The binding site on ComFB, a late competence development protein from Methylococcaceae, posed a mixed chemical problem: its helices and an adjoining loop placed nonpolar side chains among acids, bases and amides. A nanobody had to cover the former while finding partners for the latter. All structures and effects on binding described here were computed, and none was measured.

Target sequence, possibly a single domain: MSNINNYYERLVVDQLWSMAQKSKEPLPQDFIDDVACLALNRLPACYVRSMVDKSSYITDQAYQEMENAVAEAINQAIEQVRLNPRGQRD

Starting nanobody: QVQLVESGGGLVQAEGSLRLSCLVSGDIDYIYAMGWYRQAPGKQREFVARIYDNGNTTYADSVRGRFTISKDNSKKTLYLQMGSLQPEDTAVYYCRLLTWEIYWGQGTQVTVSS

Predicted structure:
Amino acid sequence: MSNINNYYERLVVDQLWSMAQKSKEPLPQDFIDDVACLALNRLPACYVRSMVDKSSYITDQAYQEMENAVAEAINQAIEQVRLNPRGQRD
Amino acid sequence: QVQLVESGGGLVQAEGSLRLSCLVSGDIDYIYAMGWYRQAPGKQREFVARIYDNGNTTYADSVRGRFTISKDNSKKTLYLQMGSLQPEDTAVYYCRLLTWEIYWGQGTQVTVSS
């Protein structure tokens, strides 16, 4: 869907990309992907037709709430992946 | 070995102020953000404030305007300046590093009397 975007997906991917670029050690892509999936599944859907228009309409407070929700979702996802490695998730 | 040590908690009267500190030690990967959380008796741990590596801050609505998060990278210390304290701010306050690893402090008790 070239004209439909998930605003939370963009925020999650951007934050994870930034964290991965600054890590001292390379992280396995499977780990990053697992974290991304688990984080997104903890966040509500937020579909938009334009990322620019959405960013123009949100108040600073609403953006901070979304940013916090993203950070918390990523934290919980990292904990879940770390405490339940792939071979133990069933 | 990574350690987070919170300090600065205590008993204070309503409308009072406290400054919490969290000293970070050990060999740590890059820290993209640092945060304060709190847990009152019988409640789940909740977000209070976060500061990112670029200096941007976010606050829970319940503390916005009363609390200020800051950091001193040279001292590896995270701070929370708490003003206009109310009894509902009573909790154990924890610091946490936001990184690819799981790091929590031991907590410091803040008690606000009416």

Residues were numbered sequentially along each chain, without an antibody scheme. Each round made one edit to the template, the best design up to that point, and an edit was carried forward only where stated.

Round 1 changed R to L at position 96 in CDR3, where the arginine lay against target N75 and formed a salt bridge with E79. The edit was predicted to impair binding. The variant could not be placed reliably on the target, plausibly because leucine offered the acid no charged partner.

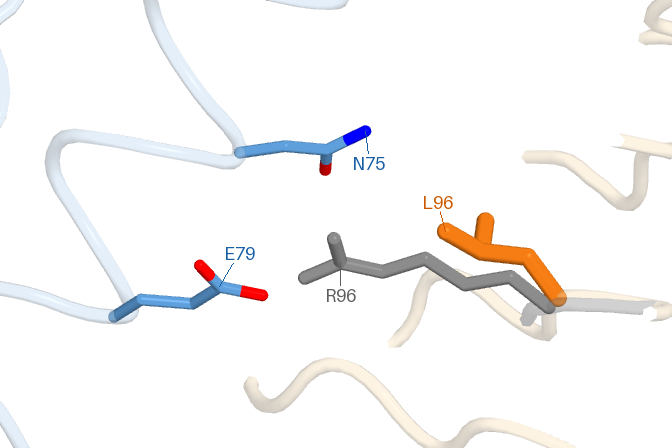
R to L at position 96, overlaid on the earlier pose, with the old side chain gray, the new one orange and target N75 and E79 blue. In every panel, a dashed line is a polar contact in that particular model; the text counts only contacts that most of the models share.

In round 2, D to E at position 29 lengthened a CDR1 residue that hydrogen-bonded to target S23 and the K24 backbone. Predicted binding was essentially unchanged. Glutamate kept the K24 contacts but released S23, suggesting that the serine bond was dispensable.

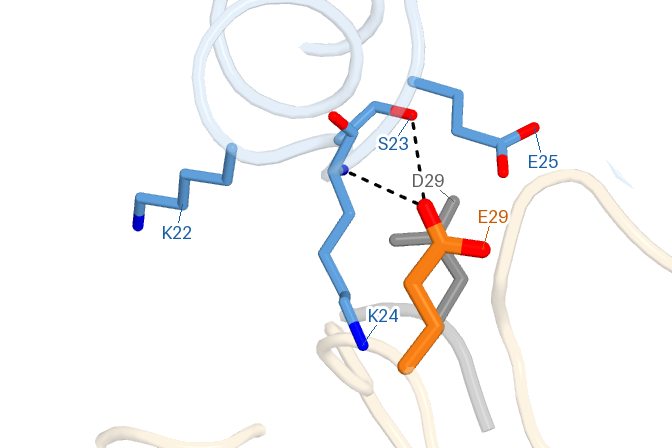
D to E at position 29, beside target K22, S23, K24 and E25.

Round 3 tested I to W at position 102, a CDR3 site resting on target E79 and R82. The edit was predicted to leave binding about the same. Tryptophan also reached target L83 and hydrogen-bonded to E79, but binder W104 lost its own bond to E79, so gains and losses may have cancelled.

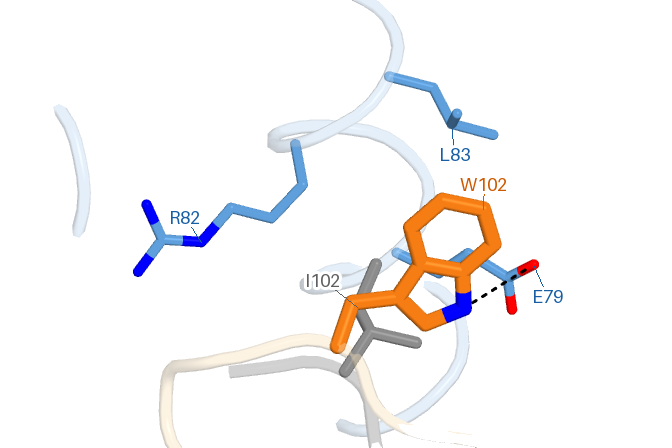
I to W at position 102, with target E79, R82 and L83.

Round 4 made the edit I to V at position 28 in CDR1, whose backbone hydrogen-bonded to target K24. No clear effect on binding was predicted. The bond survived, as expected of a main-chain interaction, although binder D53 lost its salt bridge to target K22.

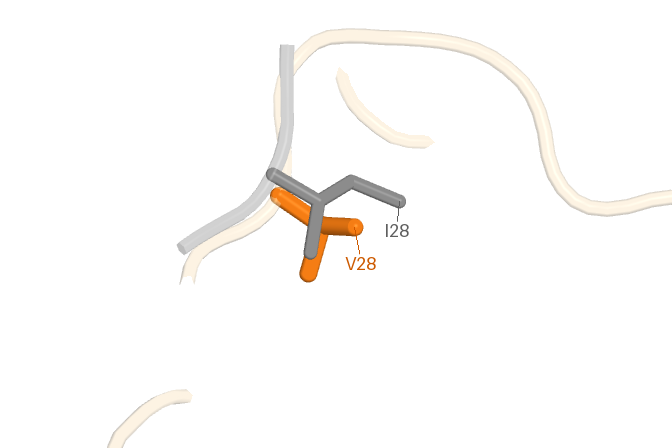
I to V at position 28, with no target residue near enough to draw.

In round 5, Y to N at position 52 removed a CDR2 ring that leaned on target E67. Predicted binding held steady. Asparagine found no lasting partner, while binder Y37 gained a hydrogen bond to target N75. The ring apparently contributed little in this pose.

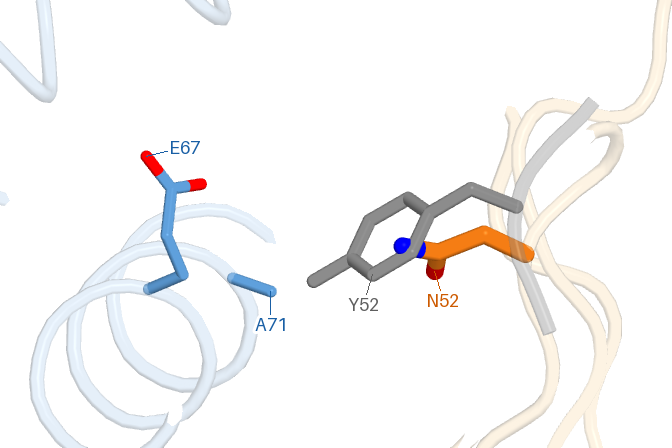
Y to N at position 52, near target E67 and A71.

Round 6 changed W to L at position 100 in CDR3. The tryptophan nestled among target L16, M19, A20, L27, F31, V35 and I78 and hydrogen-bonded to the M19 backbone, while its own backbone bonded to target R82. Leucine was predicted to impair binding. No dependable pose emerged, and the smaller side chain probably could not fill this nonpolar pocket.

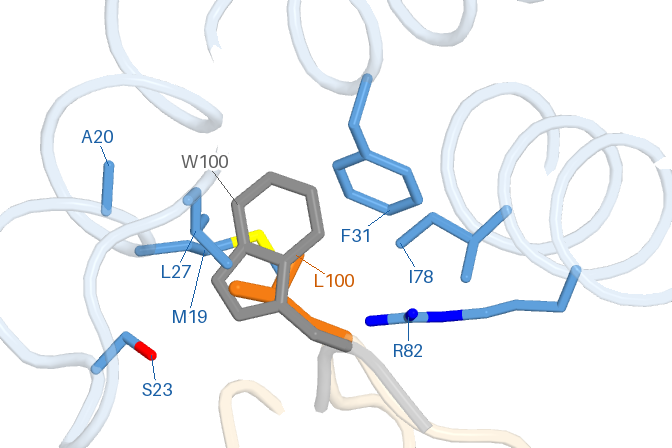
W to L at position 100, among target M19, A20, L27, F31 and I78.

Round 7 introduced Y to S at position 30 in CDR1, where tyrosine lay against target K22. The predicted effect on binding was neutral. Serine still touched K22 and added a hydrogen bond to its backbone, perhaps compensating for the missing ring.

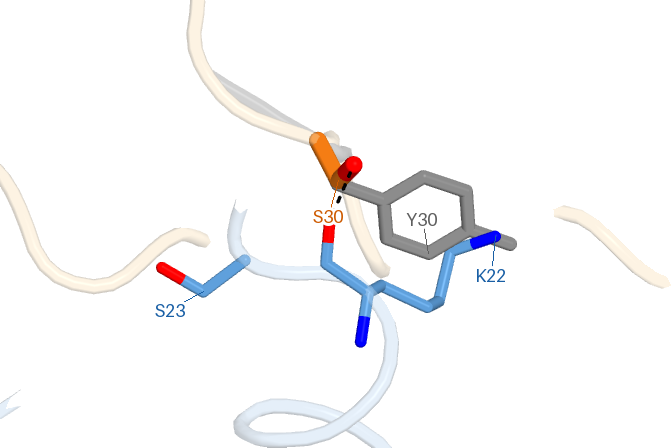
Y to S at position 30, beside target K22 and S23.

In round 8, L to I at position 98 reshaped a CDR3 residue in contact with target N75. Binding was predicted to stay much as it was. Isoleucine, similar in size and chemistry, met the same residue, and losses elsewhere, including the bond from binder W104 to target E79, seemed to cost little.

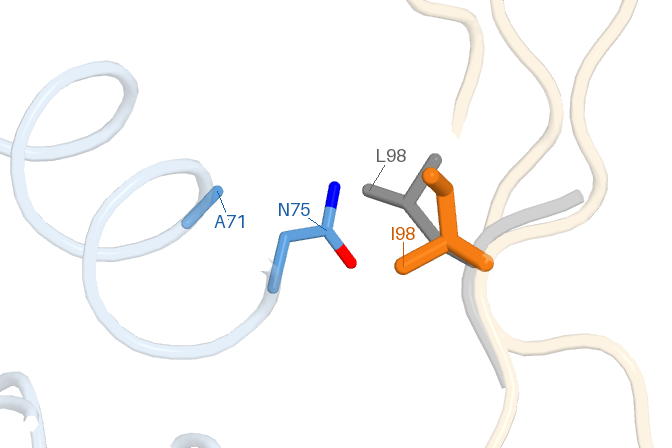
L to I at position 98, with target A71 and N75.

Round 9 tried D to Q at position 29, removing the charge from the residue bonded to target S23 and the K24 backbone. This made no appreciable difference to predicted binding. Glutamine preserved both hydrogen bonds, which suggested that a neutral polar group could serve here.

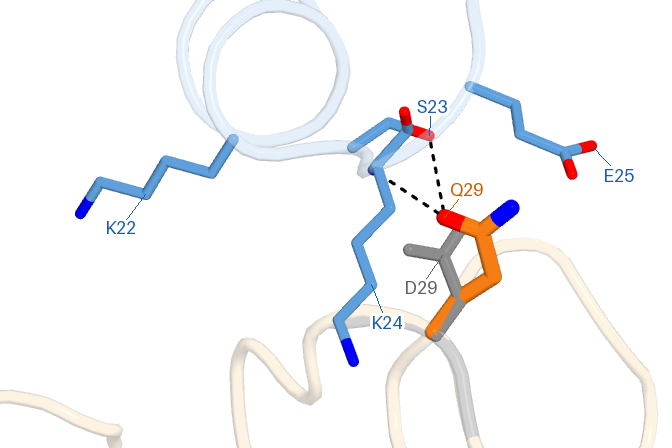
D to Q at position 29, beside target K22, S23, K24 and E25.

Round 10 examined Y as a replacement for the partner of target N75 and E79, through the edit R to Y at position 96. Impaired binding was predicted, and the variant's placement was uncertain. Since tyrosine can hydrogen-bond yet fared poorly as leucine had, arginine's charge or flexible reach was probably what mattered.

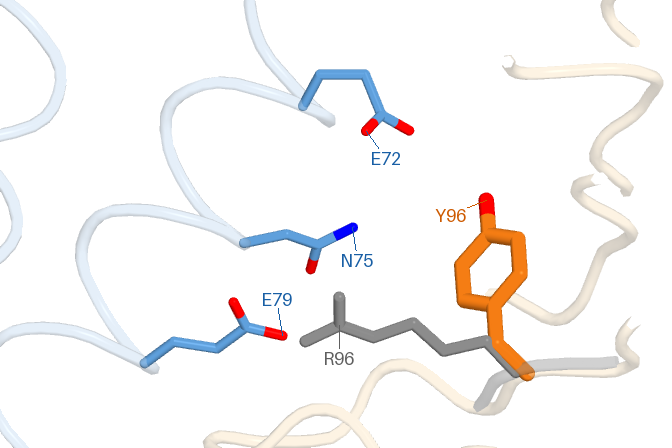
R to Y at position 96, overlaid on the earlier pose, with target E72, N75 and E79.

In round 11, W to V at position 100 replaced the ring lodged among target M19, L27, F31 and their nonpolar neighbours. The edit was predicted to impair binding. As with leucine, no trustworthy complex was obtained, implying that hydrophobic character without tryptophan's breadth or hydrogen-bond donor was insufficient.

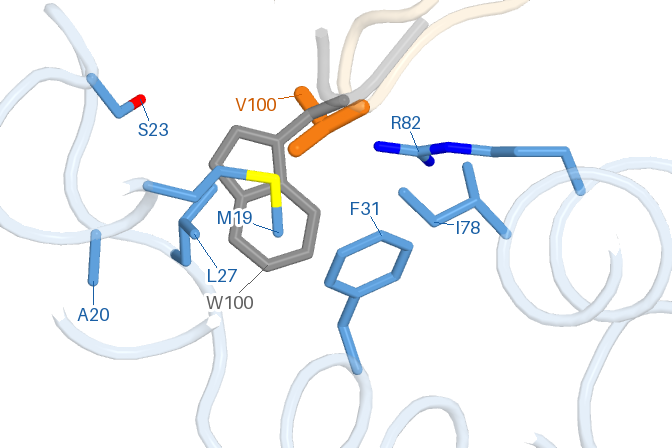
W to V at position 100, among target M19, A20, L27, F31 and I78.

Round 12 changed N to H at position 56, a CDR2 site with no persistent target contact. Histidine was predicted to improve binding, and this variant replaced the starting design as the template. H56 rested on target N68 and hydrogen-bonded to it. Binder Y32 gained contacts with target A71 and I74, and binder R50 with target N75, while binder D29 and Y37 lost their bonds to target S23 and E72, respectively. The larger polar ring may have supplied a foothold that settled the nanobody differently along the helix.

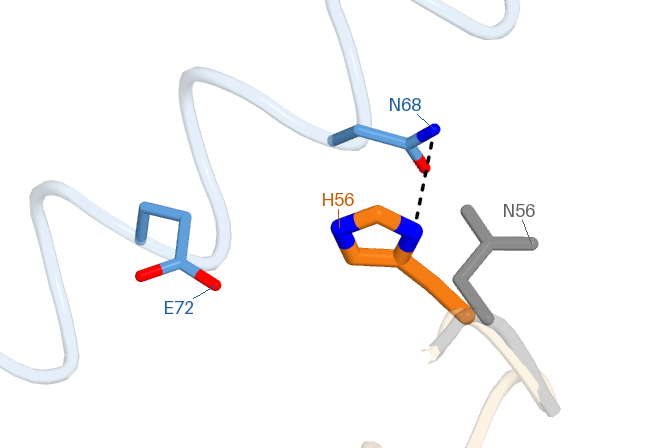
N to H at position 56, with the old binder overlaid on the new pose, near target N68 and E72.

Round 13 made the edit T to N at position 99 in CDR3, where threonine only grazed target I78. Improved binding was predicted, and N99 joined H56 in the template. Asparagine touched I78 just as lightly, and binder L98 lost contact with target N75, so the contacts did not explain the gain.

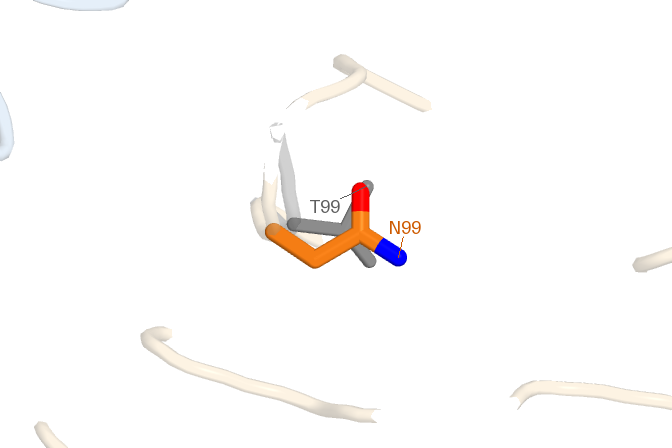
T to N at position 99, with no target residue near enough to draw.

Round 14 tested Y to W at position 52. In the current template, this tyrosine lay along target A71, E72 and N75 and hydrogen-bonded to E72. The edit was predicted to impair binding severely. The pose shifted, with tryptophan meeting target Q15, E67 and A71. Binder Y30 lost target M19, and binder Y32 lost target A71 and I74. The bulkier ring, lacking the hydroxyl, probably could not occupy tyrosine's place.

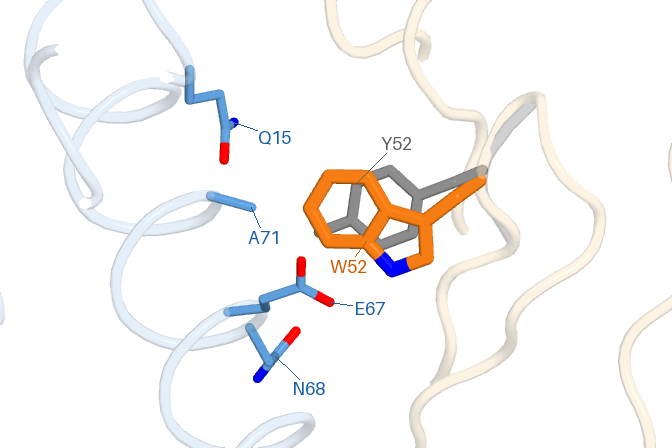
Y to W at position 52, with the old binder overlaid on the new pose, near target Q15, E67, N68 and A71.

In round 15, Y to F at position 30 removed the hydroxyl from a ring that by then touched target M19 as well as K22. Phenylalanine was predicted to improve binding and was carried forward. It kept both contacts, and binder W100 gained a hydrogen bond to target S23. A plain ring may have suited the methionine and the lysine's hydrocarbon stem better than hydroxyl-bearing tyrosine or serine, although serine was tested on an earlier template.

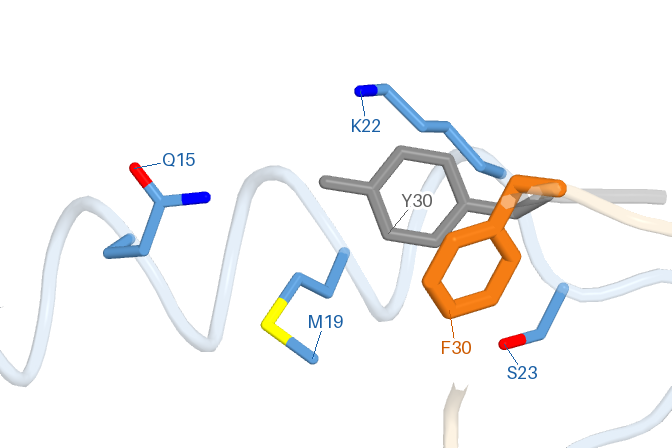
Y to F at position 30, with target Q15, M19, K22 and S23.

Round 16 changed D to Y at position 29, where aspartate touched target S23 and K24 and bonded to the K24 backbone. A large impairment of binding was predicted. Tyrosine still touched K24 but made no hydrogen bond, and binder W100 lost its contact with target A20 and its bond to S23. Given the earlier tolerance of glutamate and glutamine, the rigid ring was a likelier cause than the lost charge.

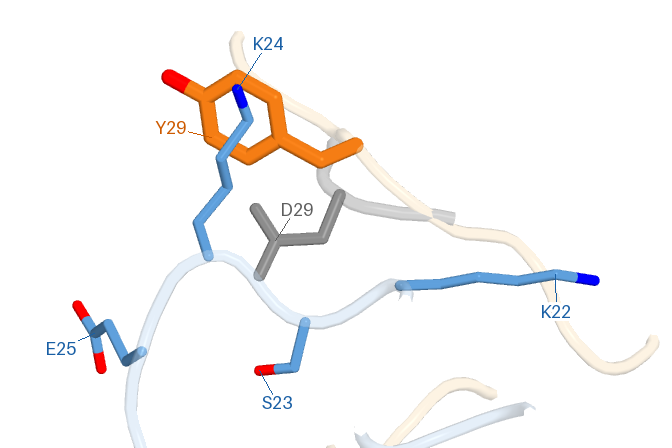
D to Y at position 29, beside target K22, S23, K24 and E25.

The best design combined N to H at position 56, T to N at position 99 and Y to F at position 30. Its interface was modelled with confidence, and it was predicted to bind far better than the starting nanobody.

Final sequence: QVQLVESGGGLVQAEGSLRLSCLVSGDIDFIYAMGWYRQAPGKQREFVARIYDNGHTTYADSVRGRFTISKDNSKKTLYLQMGSLQPEDTAVYYCRLLNWEIYWGQGTQVTVSS

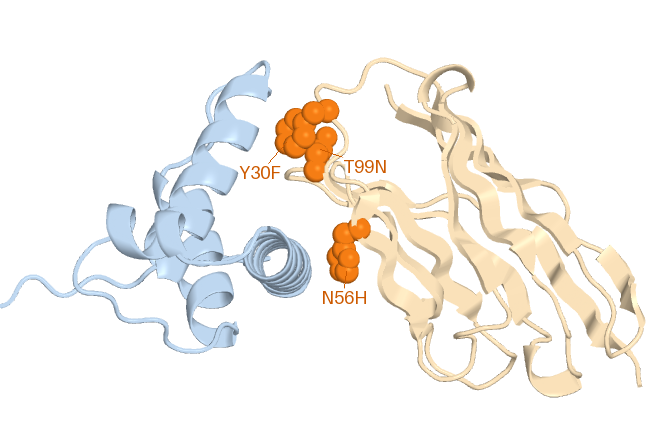
The final complex, with the target pale blue, the binder pale orange and the edited side chains as orange spheres.

Overall, the predictions favored a binder with two CDR3 anchors: tryptophan at position 100 in the target's nonpolar pocket, and arginine at position 96 opposite target E79. In CDR2 they favored histidine at 56 to bond with target N68 and, in the later pose, tyrosine at 52 against target E72. In CDR1 they favored phenylalanine at 30 beside target M19 and K22, and a nonaromatic polar residue at 29 able to bond with the target's K24 backbone. Asparagine was preferred at binder position 99 for no evident structural reason, while the edits at 28, 98 and 102 made little difference. The predictions argued against smaller aliphatic residues at 100, uncharged replacements at 96, and added aromatic bulk at 29 or 52.